An antibody Fv against a glycosyltransferase family 2 protein

The binder covers a mostly helical surface of a glycosyltransferase family 2 protein from Enterobacteriaceae, where acidic side chains surround a small hydrophobic patch. The target sequence may be just one domain of that protein. All structures and binding effects described here are inferred by computation, not observed in experiments.

Target sequence: MKEDVYLSIIIPVYNVIDHLDKCVDSITLQNNELVEAIFVNDGSTDGSDLYLESRCSGKDNIKVINK

Starting antibody: VH: QVQLVQSGAEVKKPGASVKVSCKASGYTFTNEFMHWVRQAPGQGLEWMGTIVTGSGYLNYAQKFQGRVSMTRDTSTSTVYMELSSLRYEDTAVYYCARIDIVYNPSSKKLTFGSEAYWGQGTLVTVSS VL: QSVLTQPASVSGSPGQSITISCTGTSSDVGYYGYVSWYQQHPGKAPKLMIYEDSKRPSGVSSRFSGSKSGNTASLTISGLQAEDEADYYCFSLGEGSTVVFGGGTKLTVL

Residues are numbered sequentially along each chain, not by an antibody numbering scheme. The covered surface includes target I17, D18 and D21 in one helix, T45 to G47 in a loop, and a helical stretch from D49 to R55.

Trial 1 makes the heavy-chain swaps F33→G and K108→R in the starting design. F33, in CDR-H1, packs against target E53 and S54, while K108, in CDR-H3, only grazes target D21. The pair is predicted to impair binding severely, and no reliable bound structure emerges. Arginine keeps the positive charge whereas glycine removes a whole ring, so lost packing is the likelier cause, though neither swap is tested alone.

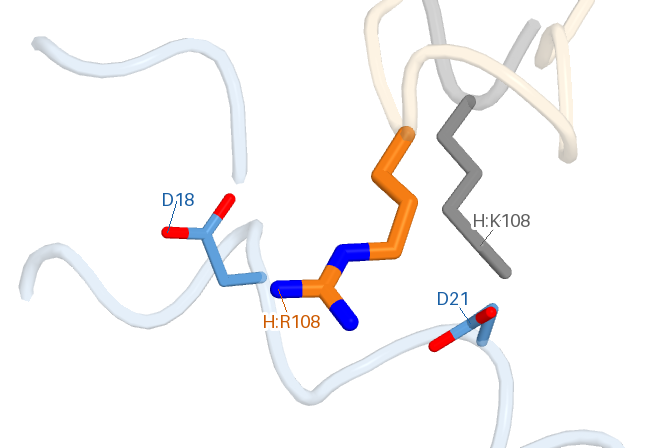
Heavy-chain K108→R near target D18 and D21, with the old side chain in gray, the new one in orange and target residues in blue. These views use one predicted model apiece and draw its polar contacts as dashes; the text follows the consensus of the predictions, so the two can differ.

Trial 2 combines heavy-chain Y57→E and P105→K. Y57, in CDR-H2, hydrogen-bonds to target D49 and lies against D49, L50 and E53. P105 has no steady target contact. The calculation strongly disfavors this variant and cannot place it with confidence. Glutamate would bring negative charge between two target carboxylates, although losing the proline could also unsettle CDR-H3.

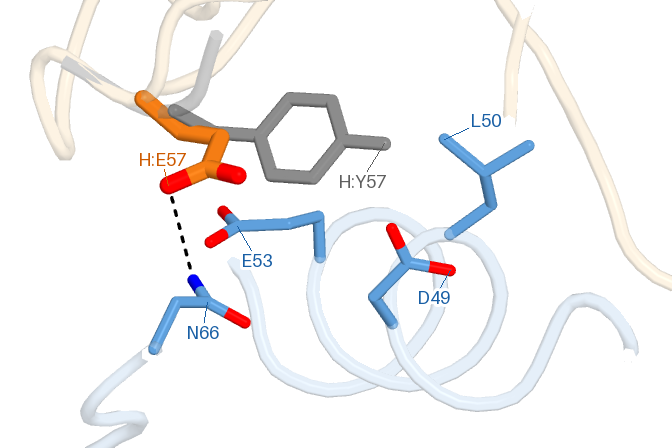
Heavy-chain Y57→E with target D49, L50, E53 and N66.

Trial 3 makes heavy-chain S107→T, at a CDR-H3 position with no lasting hold on the target. Predicted binding is essentially unchanged, and the starting design stays. Threonine makes no steady contact either, so its extra methyl group probably has nothing to pack against.

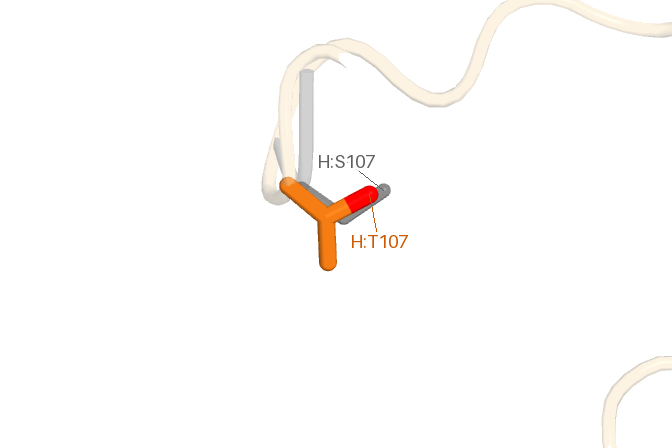
Heavy-chain S107→T, with no target residue near enough to be drawn.

Trial 4 pairs light-chain G96→D and S97→A in CDR-L3. G96 forms a backbone-to-backbone hydrogen bond with target T45, and S97 hydrogen-bonds to target D49 while touching L50. The predicted effect is strongly negative, with no dependable binding geometry. Alanine lacks the bonding hydroxyl, and aspartate adds charge near an acidic surface while restricting the backbone. Either could be responsible.

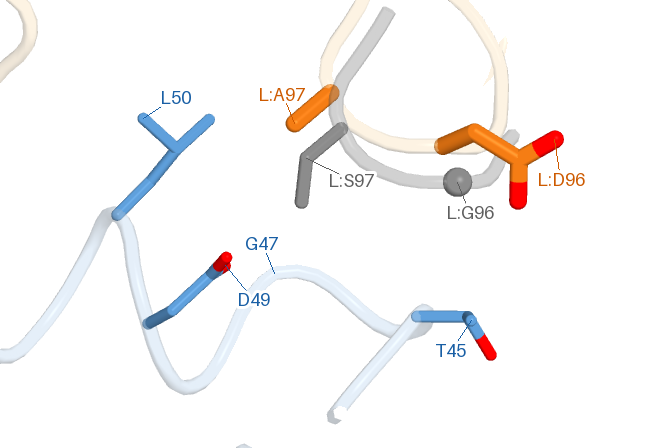
Light-chain G96→D and S97→A with target T45, G47, D49 and L50.

Trial 5 makes heavy-chain F33→K alone, replacing the ring that rests on target E53 and S54. By the model, this variant is far less likely to bind, and its position on the target is uncertain. A lysine beside a glutamate looks attractive on paper, but a flexible, charged chain apparently cannot replace a broad packing surface.

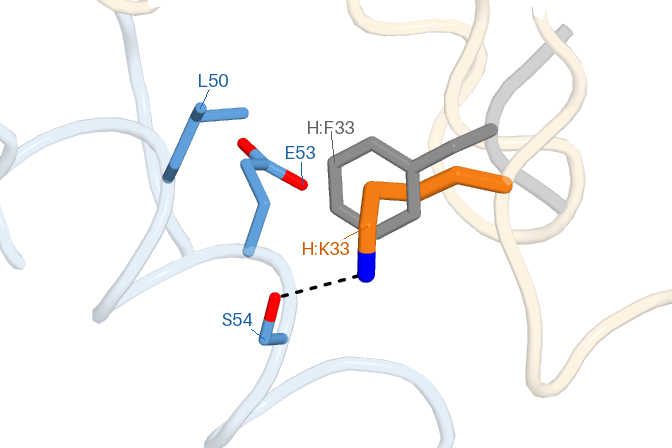
Heavy-chain F33→K with target L50, E53 and S54.

Trial 6 makes light-chain Y32→F in CDR-L1, where the tyrosine packs against target D46. The swap is predicted to boost binding, giving a new best design so far. F32 now packs against target I17, and neighboring light-chain Y31 takes up contact with target D46. Without its hydroxyl, the ring probably suits a hydrophobic partner better.

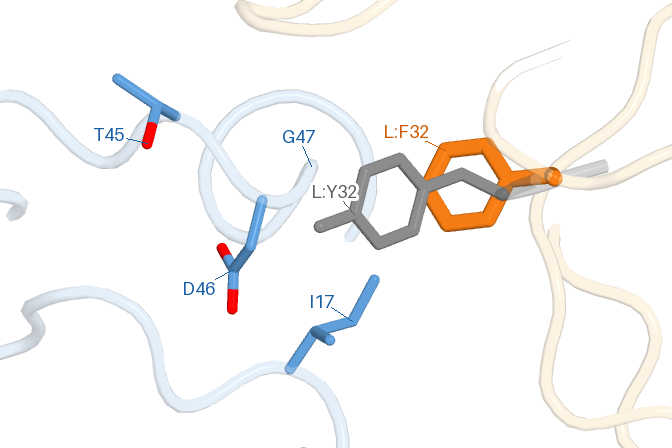
Light-chain Y32→F with target I17, T45, D46 and G47.

Trial 7 adds heavy-chain V52→L and Y103→I to that design. V52, in CDR-H2, touches target E53, and Y103, in CDR-H3, lies against target D21 and Y51. The calculation is about neutral, so neither swap is kept. L52 still meets target E53, while I103 packs on target Y51 and R55. Heavy-chain F33 shifts from target E53 to L50, and heavy-chain N31 trades packing on target S57 for a hydrogen bond to its backbone. Gains and losses seem to balance.

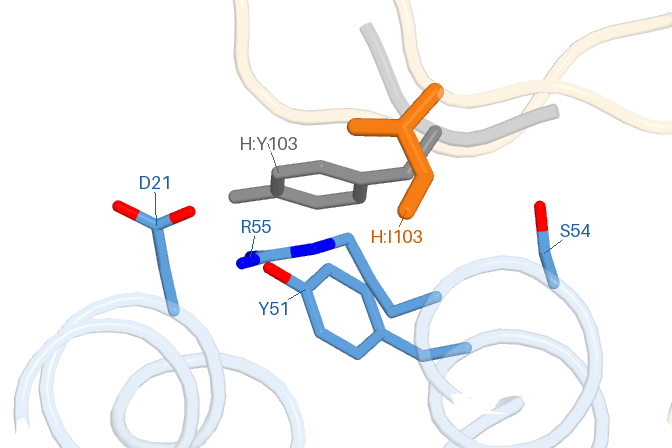
Heavy-chain Y103→I with target D21, Y51, S54 and R55.

Trial 8 combines heavy-chain L110→E with light-chain F32→P. L110, in CDR-H3, covers target I17, G47, L50 and Y51, and F32 also touches target I17. These swaps are predicted to diminish binding sharply, leaving no trustworthy complex. Burying a carboxylate on the hydrophobic patch should be costly, and proline removes a ring from the same area. Their separate effects are unknown.

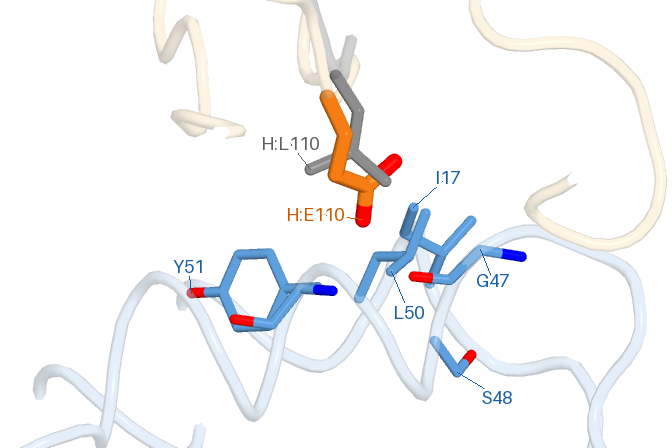
Heavy-chain L110→E, overlaid on the earlier design's pose, with target I17, G47, S48, L50 and Y51.

Trial 9 makes heavy-chain F33→R, again replacing the ring against target E53 and S54. The predicted effect is large and negative, and the model finds no convincing arrangement. As with lysine, the chance of a salt bridge does not seem to repay the loss of aromatic packing.

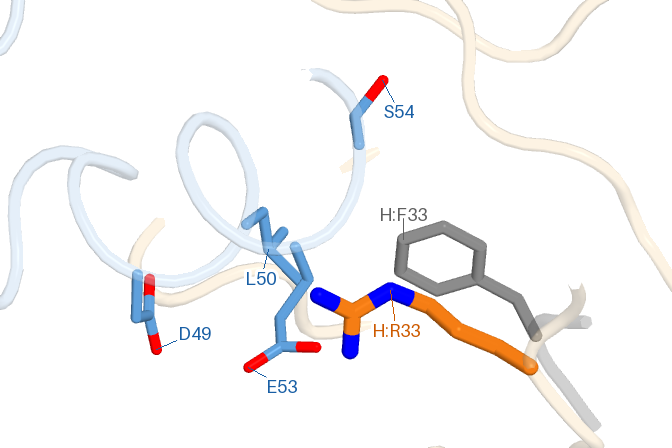
Heavy-chain F33→R, overlaid on the earlier design's pose, with target D49, L50, E53 and S54.

Trial 10 makes heavy-chain Y103→I and L110→P. Y103 touches target D21 and Y51, and L110 covers target I17, G47, L50 and Y51. The calculation favors the pair, and both swaps join the best design so far. I103 packs against target Y51, S54 and R55, while P110 keeps target I17, L50 and Y51. Heavy-chain K108 now packs on target D21, heavy-chain K109 forms a salt bridge with target D18, and light-chain F32 reaches target G47.

Proline stays nonpolar while stiffening the backbone, so CDR-H3 may now present its lysines better to the acidic helix. Isoleucine brought no gain alongside heavy-chain V52→L, which hints that proline matters, but no variant isolates it.

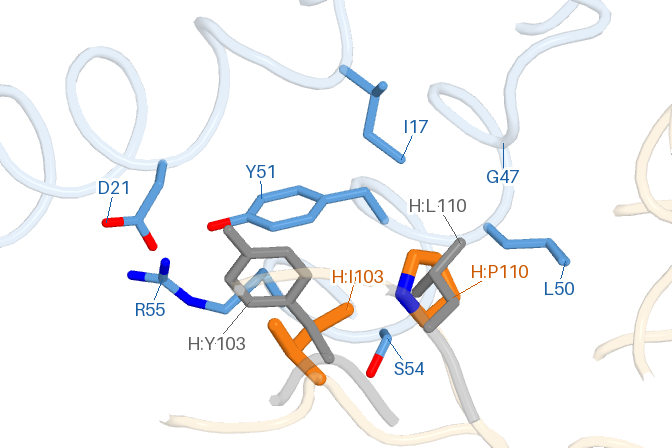
Heavy-chain L110→P and Y103→I with target I17, D21, G47, L50, Y51, S54 and R55.

Trial 11 makes heavy-chain K108→L and P110→W. K108 rests against target D21, and P110 against target I17, L50 and Y51. The model rates the variant much less likely to bind and gives it no reliable placement. Tryptophan may be too bulky for a site that accepts leucine or proline, and the other swap removes a positive charge beside an aspartate.

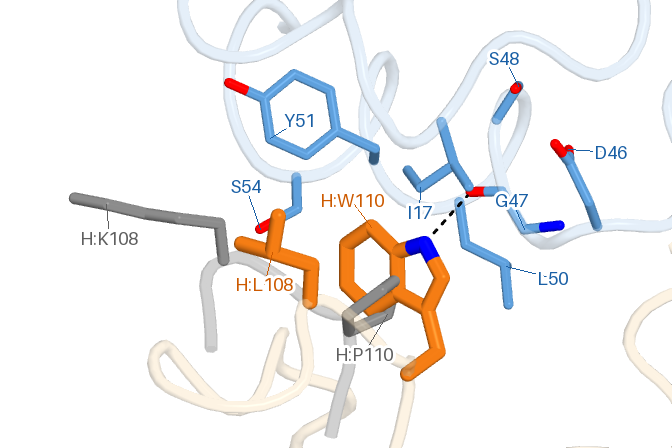
Heavy-chain P110→W and K108→L with target I17, D46, G47, S48, L50, Y51 and S54.

Trial 12 makes heavy-chain Y57→F, removing the hydroxyl that bonds to target D49 from a ring that packs on D49, L50 and E53. The swap is predicted to impair binding. F57 keeps that packing and also touches target N66, but the hydrogen bond is gone, which probably explains the loss. The same chemical change is favored at light-chain position 32, where the tyrosine has no such bond to the target.

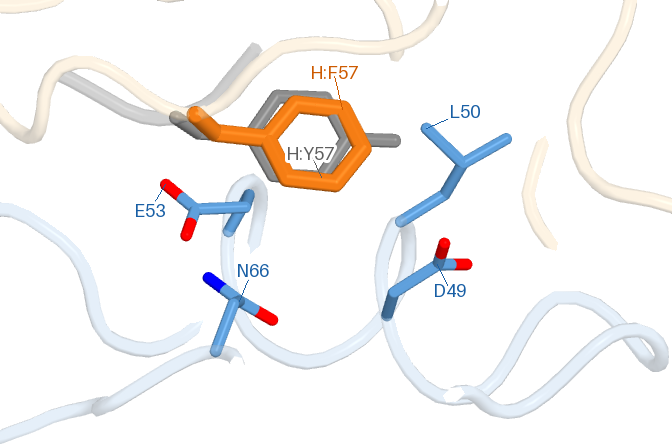
Heavy-chain Y57→F with target D49, L50, E53 and N66.

Trial 13 combines heavy-chain Y57→L and I103→Y. Y57 bonds to target D49 and packs on D49, L50 and E53, while I103 touches target Y51, S54 and R55. The pair is heavily disfavored by the calculation, and no clear binding mode remains. Earlier designs accommodate Y103, so suspicion falls on leucine, which lacks both ring and hydroxyl. Still, tyrosine could fit poorly now that heavy-chain P110 is present.

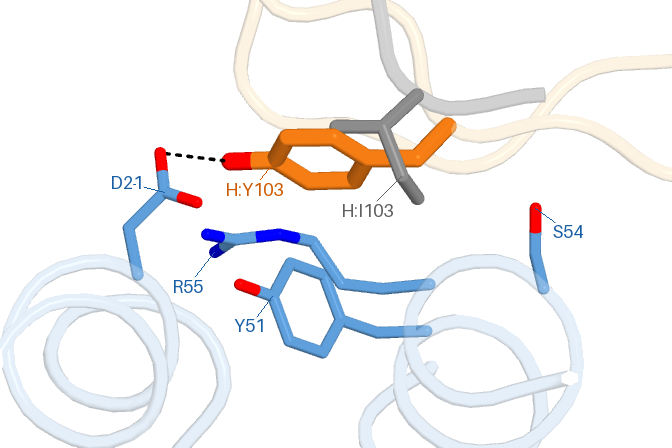
Heavy-chain I103→Y with target D21, Y51, S54 and R55.

Trial 14 makes heavy-chain S55→A in CDR-H2, where the serine hydrogen-bonds to target E53. The predicted effect is negative. Alanine only brushes target E53, and light-chain F32 loses contact with target I17. The missing hydrogen bond is the simplest explanation, and the distant change suggests a small shift of the whole binder.

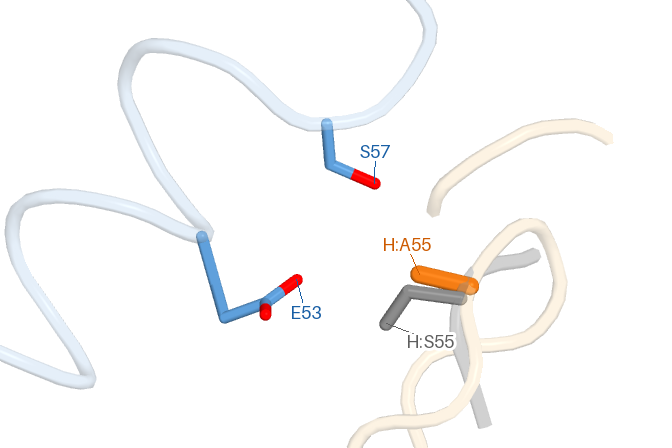
Heavy-chain S55→A with target E53 and S57.

Trial 15 pairs heavy-chain F33→W with light-chain D53→V. F33 packs on target E53 and S54, whereas D53, in CDR-L2, has no steady target contact. Together they are predicted to improve binding, and both are carried forward. W33 keeps the old contacts and extends to target L50, though light-chain F32 lets go of target G47. Light-chain V53 stays clear of the target. The larger ring is a plausible cause, but removing a negative charge from a binder facing an acidic surface could also help.

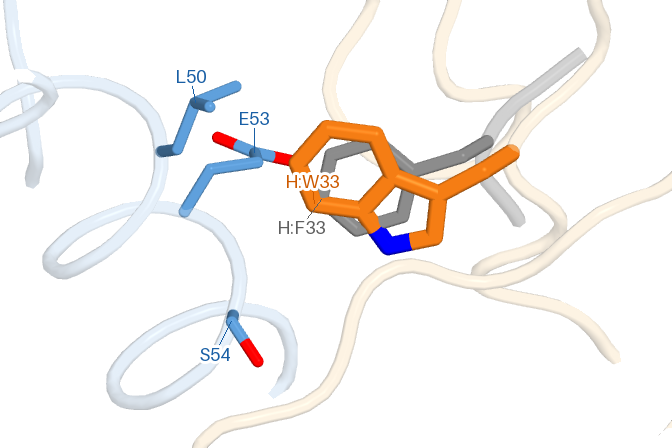
Heavy-chain F33→W with target L50, E53 and S54.

Trial 16 makes heavy-chain V52→F and light-chain G96→R. V52 touches target E53, and G96 shares a backbone hydrogen bond with target T45. The pair is predicted to diminish binding greatly, and the model cannot settle on a bound structure. Phenylalanine may crowd a site that tolerates leucine, or arginine may distort the close backbone approach of CDR-L3.

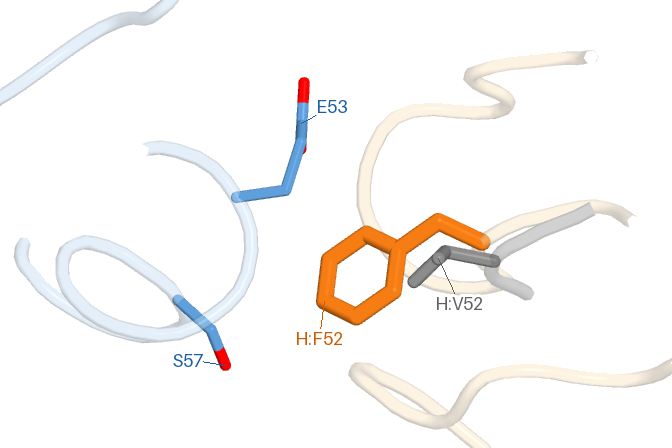
Heavy-chain V52→F with target E53 and S57.

The best design overall comes from trial 15. It carries heavy-chain F33→W, Y103→I and L110→P with light-chain Y32→F and D53→V. It is predicted to bind far better than the starting design, though its modelled interface is only moderately certain.

Final antibody: VH: QVQLVQSGAEVKKPGASVKVSCKASGYTFTNEWMHWVRQAPGQGLEWMGTIVTGSGYLNYAQKFQGRVSMTRDTSTSTVYMELSSLRYEDTAVYYCARIDIVINPSSKKPTFGSEAYWGQGTLVTVSS VL: QSVLTQPASVSGSPGQSITISCTGTSSDVGYFGYVSWYQQHPGKAPKLMIYEVSKRPSGVSSRFSGSKSGNTASLTISGLQAEDEADYYCFSLGEGSTVVFGGGTKLTVL

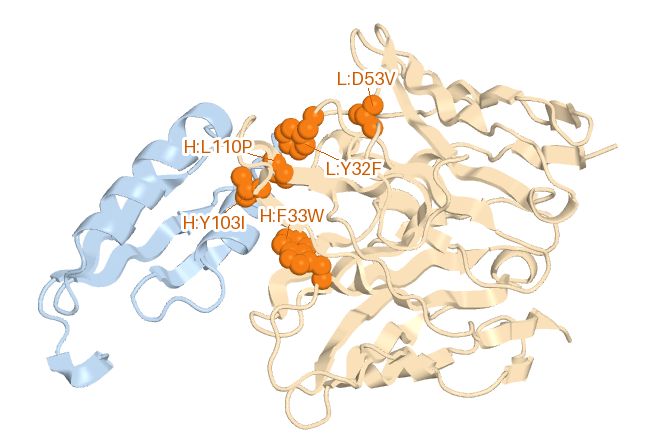
The final complex, with the target in pale blue, the binder in pale orange and the side chains that differ from the start as orange spheres.

The predictions favor a binder that covers target I17, L50 and Y51 with well-fitted nonpolar side chains. Here those include heavy-chain I101, I103 and P110 and light-chain F32 and L93, with an aromatic ring at heavy-chain 33 spanning target L50, E53 and S54. Around this core they favor hydroxyls for the target's carboxylates, most clearly heavy-chain Y57 for D49 and heavy-chain S55 for E53. The favored design also keeps light-chain S97 bonded to target D49, light-chain G96 against the backbone of target T45, and heavy-chain K108 and K109 facing target D21 and D18.

The calculations argue against replacing the ring at heavy-chain 33 with a positive charge, or stripping the hydroxyl from heavy-chain 55 or 57. Less certainly, because the evidence comes from paired swaps, they disfavor acidic residues at heavy-chain 57 or 110, very bulky ones at heavy-chain 52 or 110, and charged replacements for the glycine at light-chain 96.